Student: The target is the IIB component of a bacterial cellobiose-specific phosphotransferase enzyme.

Target sequence: MKKILLVCAAGMSTSMLVKRMIDHANAISLEVNISALAIAEAKGKIKNNEVDVVLLGPQVRFQKPEIEAVAQGKMPVAVIEMKDYGTMNGQAVLEFAMKLLQE

Starting minibinder, 79 residues: SPKLKLYDEIVKSDADVKQFLNEMKDFMKEYKKEKSRKEFLEIIDNYMRIAKLLKAHPKMSKKSMKDVKKFEKILKKLQ

Where does the binder sit?

Tutor: It covers a mostly helical site, including target G11 to S13, M16, R20, R61 and much of M82 to M88. Every structure and outcome here is a computed prediction, with no lab measurement behind it.

Student: Tighter or looser binding after the binder swaps F20H/E23D/Y47N?

Tutor: Far looser, as predicted. At the start, binder F20 rests on target M12, S13 and M88, E23 hydrogen-bonds to target M12 and S13, and Y47 to the target's G86 backbone. The mutant has no reliable placement, and the blame can't be divided.

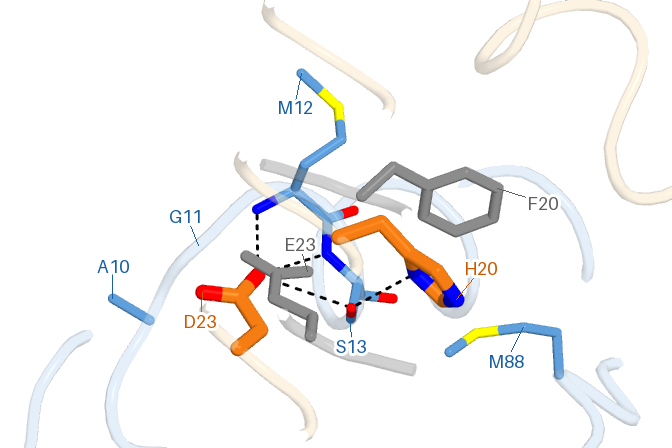
E23D and F20H near target M12, S13 and M88, with old side chains gray, new ones orange and target residues blue. Each close-up shows one of several predicted models, with close polar atoms joined by dashes; the text goes by what most predictions agree on, which may be fewer bonds.

Student: Does E23H/K35R/I43R strengthen binding?

Tutor: No, predicted binding gets far weaker. Besides replacing binder E23, it alters K35, which lies against target M82, and I43, against target T87. The modelled complex is too uncertain to show new contacts.

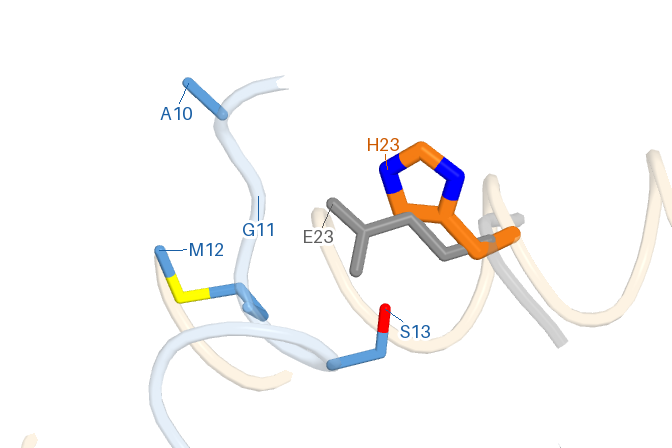
E23H, laid onto the earlier design's pose, beside target A10, G11, M12 and S13.

Student: Which direction does affinity move with E34Y?

Tutor: Downward, in the prediction. Binder E34, in helix 2, forms a salt bridge with target R61 and touches M82. Tyrosine removes the charge and adds bulk; either might hurt, but there is no dependable pose to inspect.

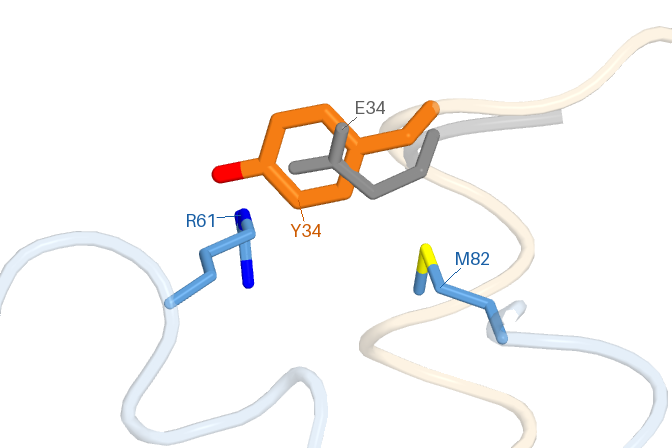
E34Y beside target R61 and M82.

Student: Is E9Q an upgrade?

Tutor: More of a predicted sidegrade. Either side chain at this helix 1 position only grazes target K19, so the start remains the current lead.

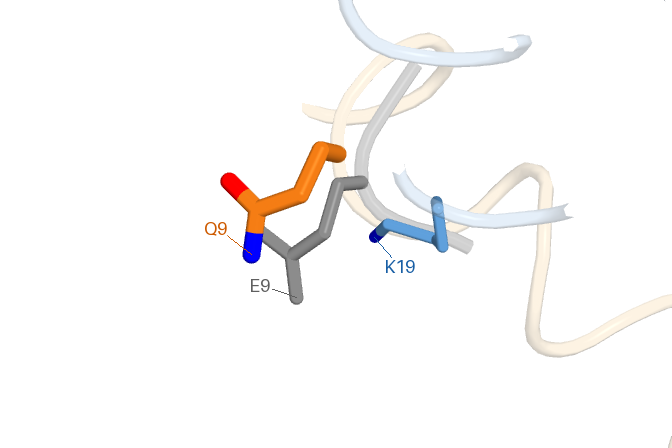
E9Q beside target K19.

Student: Tighter or looser after L6E?

Tutor: Much tighter, by prediction, and this becomes the current lead. In helix 1, leucine leans on target M16, whereas glutamate forms a salt bridge with target R20. Pairing with that positive charge seems worth more than the hydrophobic contact.

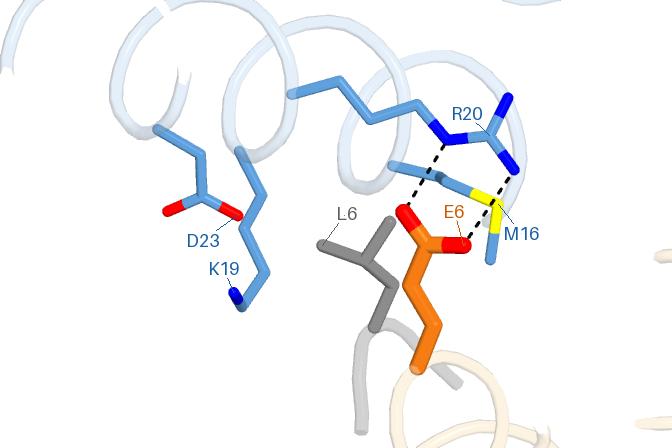
L6E among target M16, K19, R20 and D23.

Student: Does F27I/E42L/Y47F strengthen binding?

Tutor: No, modelled binding weakens. Binder F27 spans target M82, Y85 and G86, while isoleucine keeps only Y85. Binder F47 lacks the hydroxyl that bonds to the target's G86 backbone, and L42 just brushes target T87. Any of these swaps could contribute.

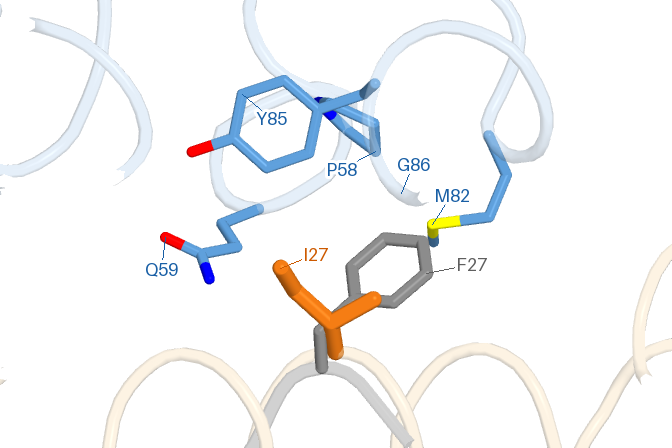
F27I with target P58, Q59, M82, Y85 and G86.

Student: Which way does affinity go with Y7L/Q19V/E23M?

Tutor: Sharply downward in the prediction, with no trustworthy pose. In the lead, binder Y7 touches target M16 and hydrogen-bonds to R20, Q19 touches target M12, and E23 bonds to target M12 and S13. None of the replacement side chains can make those hydrogen bonds, which may explain the drop.

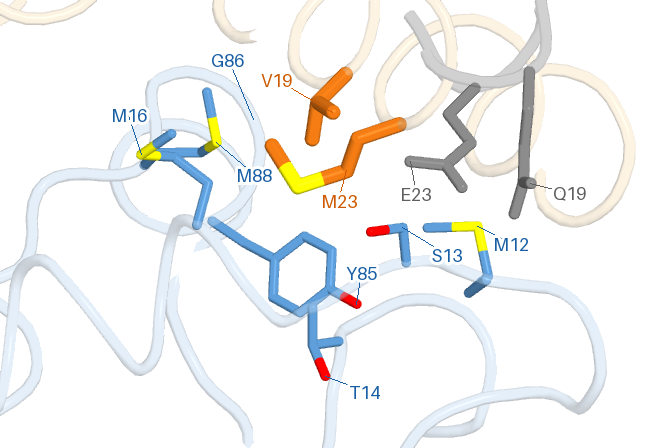
E23M and Q19V near target M12, S13, M16 and M88.

Student: Is Y31A an upgrade?

Tutor: Yes, a predicted upgrade, and it joins L6E in the current lead. Alanine gives up most of tyrosine's contact with target M82, but binder F27 now reaches target P58 and Q59, and I43 reaches target G86. Removing the ring may let the helices settle differently, outweighing losses that include binder E42's salt bridge to target K83 and binder Y47's hydrogen bond.

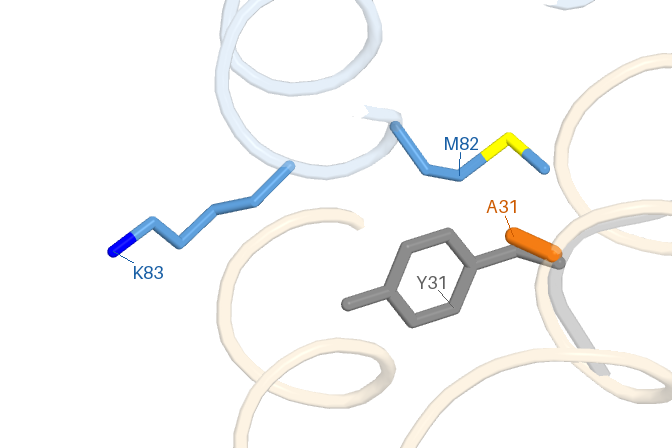
Y31A beside target M82 and K83.

Student: Tighter or looser after E6Y?

Tutor: Looser, as modelled. Tyrosine lies across target M16, K19, R20 and D23 and hydrogen-bonds to that aspartate, whose like charge sits close to binder E6 in the lead. But the salt bridge to target R20 goes, again suggesting that charge pairing matters more here than packing.

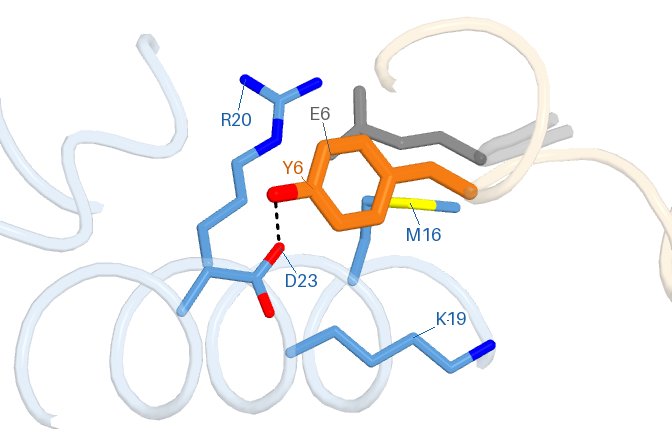
E6Y among target M16, K19, R20 and D23.

Student: Does Y7L alone strengthen binding?

Tutor: No, expected binding stays about the same. Leucine keeps the contact with target M16, and the hydrogen bond to target R20 looks dispensable. The lead retains Y7.

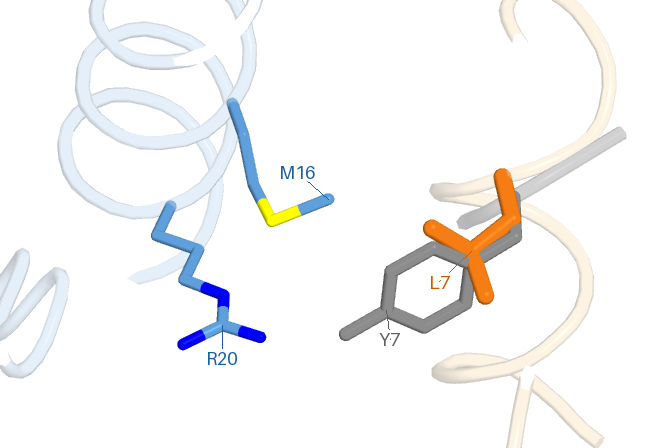
Y7L beside target M16 and R20.

Student: Where does affinity move with E23F?

Tutor: Far downward, by prediction, with no credible placement. Binder E23, in helix 2, hydrogen-bonds to the backbone of target M12 and S13 and to the S13 side chain. A carboxylate suits such a cluster of donors, while phenylalanine offers only bulk. Losing E23 may also explain the earlier mutants that replace it.

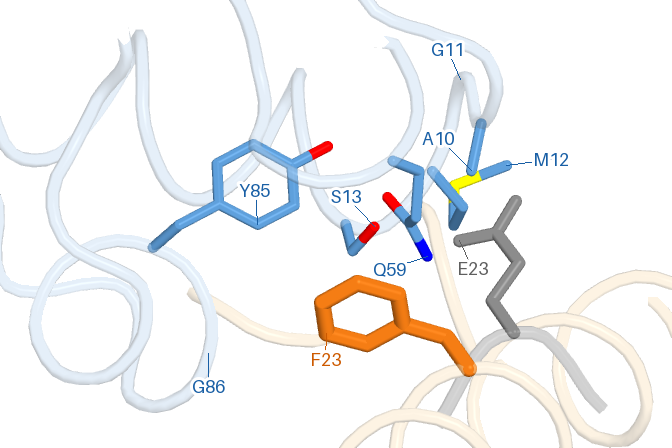
E23F near target A10, G11, M12 and S13.

Student: Is D16N/E30M/E39D an upgrade?

Tutor: Yes, a computed upgrade, and all three swaps enter the current lead. Binder position 30 trades a salt bridge with target R61 for methionine packing against target P58, Q59, R61 and M82. Binder positions 16 and 39 still touch target M12 and K83, respectively. M30 is the most visible change, but no mutant isolates it.

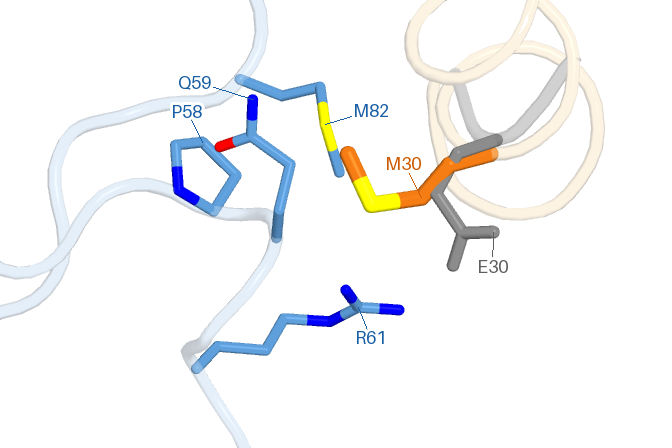
E30M among target P58, Q59, R61 and M82.

Student: Tighter or looser after F27I/K29E/E34D?

Tutor: Looser, the prediction says. Binder I27 keeps target Q59 and Y85 but loses P58, M82 and G86. The shorter binder D34 makes no salt bridge with target R61, and position 29 has no lasting contact either way. The first two losses are plausible causes, though I can't separate them.

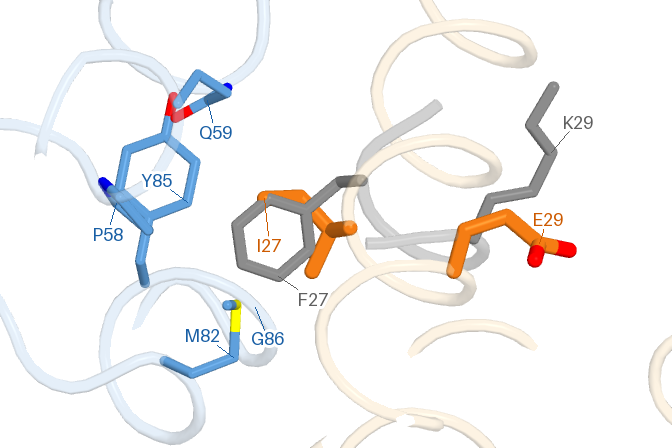
F27I and K29E, with target P58, Q59, M82, Y85 and G86.

Student: Does M30W/D39W/I50F strengthen binding?

Tutor: No, predicted binding gets much weaker. Binder W30 loses target R61, W39 still meets target K83 but without a charge, and F50 reaches target M16 and R20 as well as M88. Binder N46 also loses its hydrogen bond to the target's G86 backbone. Three large rings may disturb the fit, though the contacts hardly explain so large a fall.

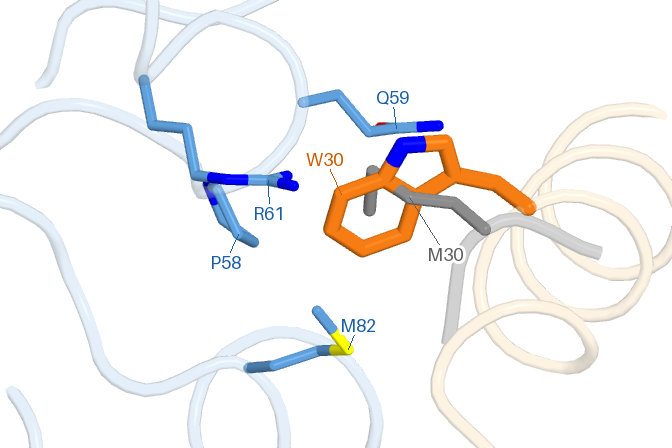
M30W among target P58, Q59, R61 and M82.

Student: Which direction does affinity take with D39Q?

Tutor: Downward, as computed. Binder D39, in helix 3, sits against target K83, which glutamine scarcely reaches. A negative charge probably helps beside that lysine, even without a salt bridge.

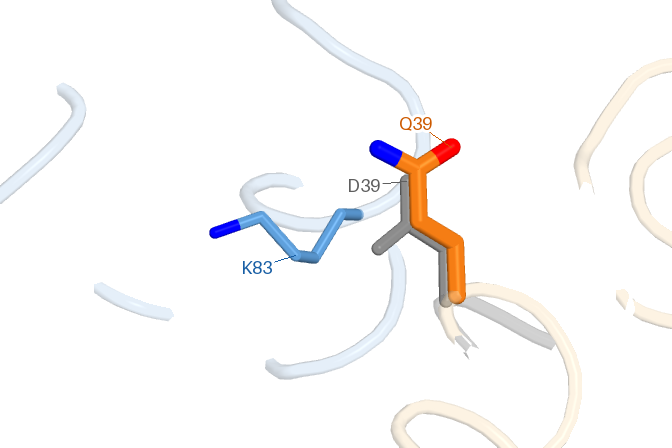
D39Q beside target K83.

Student: Is E42L an upgrade?

Tutor: No, a sidegrade in the prediction. Binder E42 now only skims target K83 and T87, and leucine skims T87, so little seems at stake.

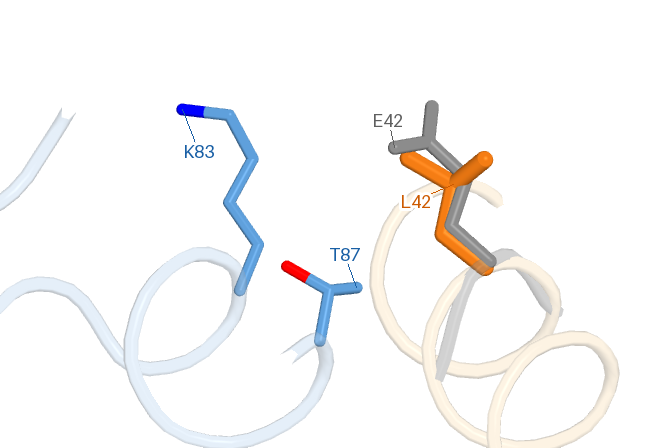
E42L near target K83 and T87.

Student: Tighter or looser after K59E?

Tutor: Neither, really, as modelled, so the lead stands. This binder loop position makes no consistent target contact with either charge. Binder E34's salt bridge to target R61 disappears here without apparent cost, so that bridge may not be essential.

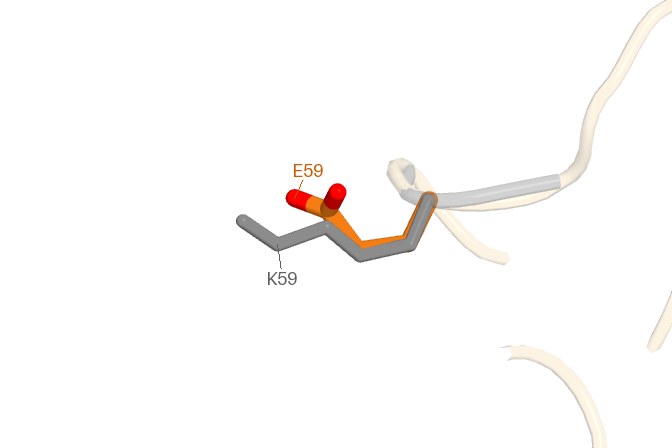
K59E, with no target residue close enough to be drawn.

Student: Which design is best overall?

Tutor: The one carrying L6E/D16N/E30M/Y31A/E39D. It is predicted to bind far better than the start, with a confidently modelled interface.

Its sequence: SPKLKEYDEIVKSDANVKQFLNEMKDFMKMAKKEKSRKDFLEIIDNYMRIAKLLKAHPKMSKKSMKDVKKFEKILKKLQ

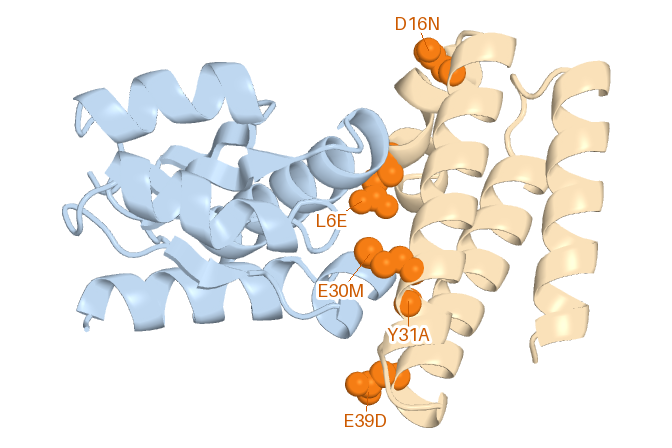
The whole final complex, target pale blue and binder pale orange, with side chains that differ from the start as orange spheres.

Student: What does this target want from a binder?

Tutor: The predictions favor two binder glutamates above all: E23, hydrogen-bonding to target G11, M12 and S13, and E6, pairing with target R20. They also favor an acidic binder residue at 39, beside target K83, and keeping E34 near target R61.

For packing, they favor binder F27 across target P58, Q59, M82, Y85 and G86, with a flexible M30 and a small A31 nearby, and binder F20 against target M12 and M88. Of these, only A31 is supported by a single swap. Binder positions 7, 9, 42 and 59 tolerate the replacements tried.

They argue against replacing binder E23, putting uncharged residues at 6 or 39, or putting tyrosine at 34. On the evidence of combined swaps, they also disfavor shrinking F27 or loading 30, 39 and 50 with large rings together.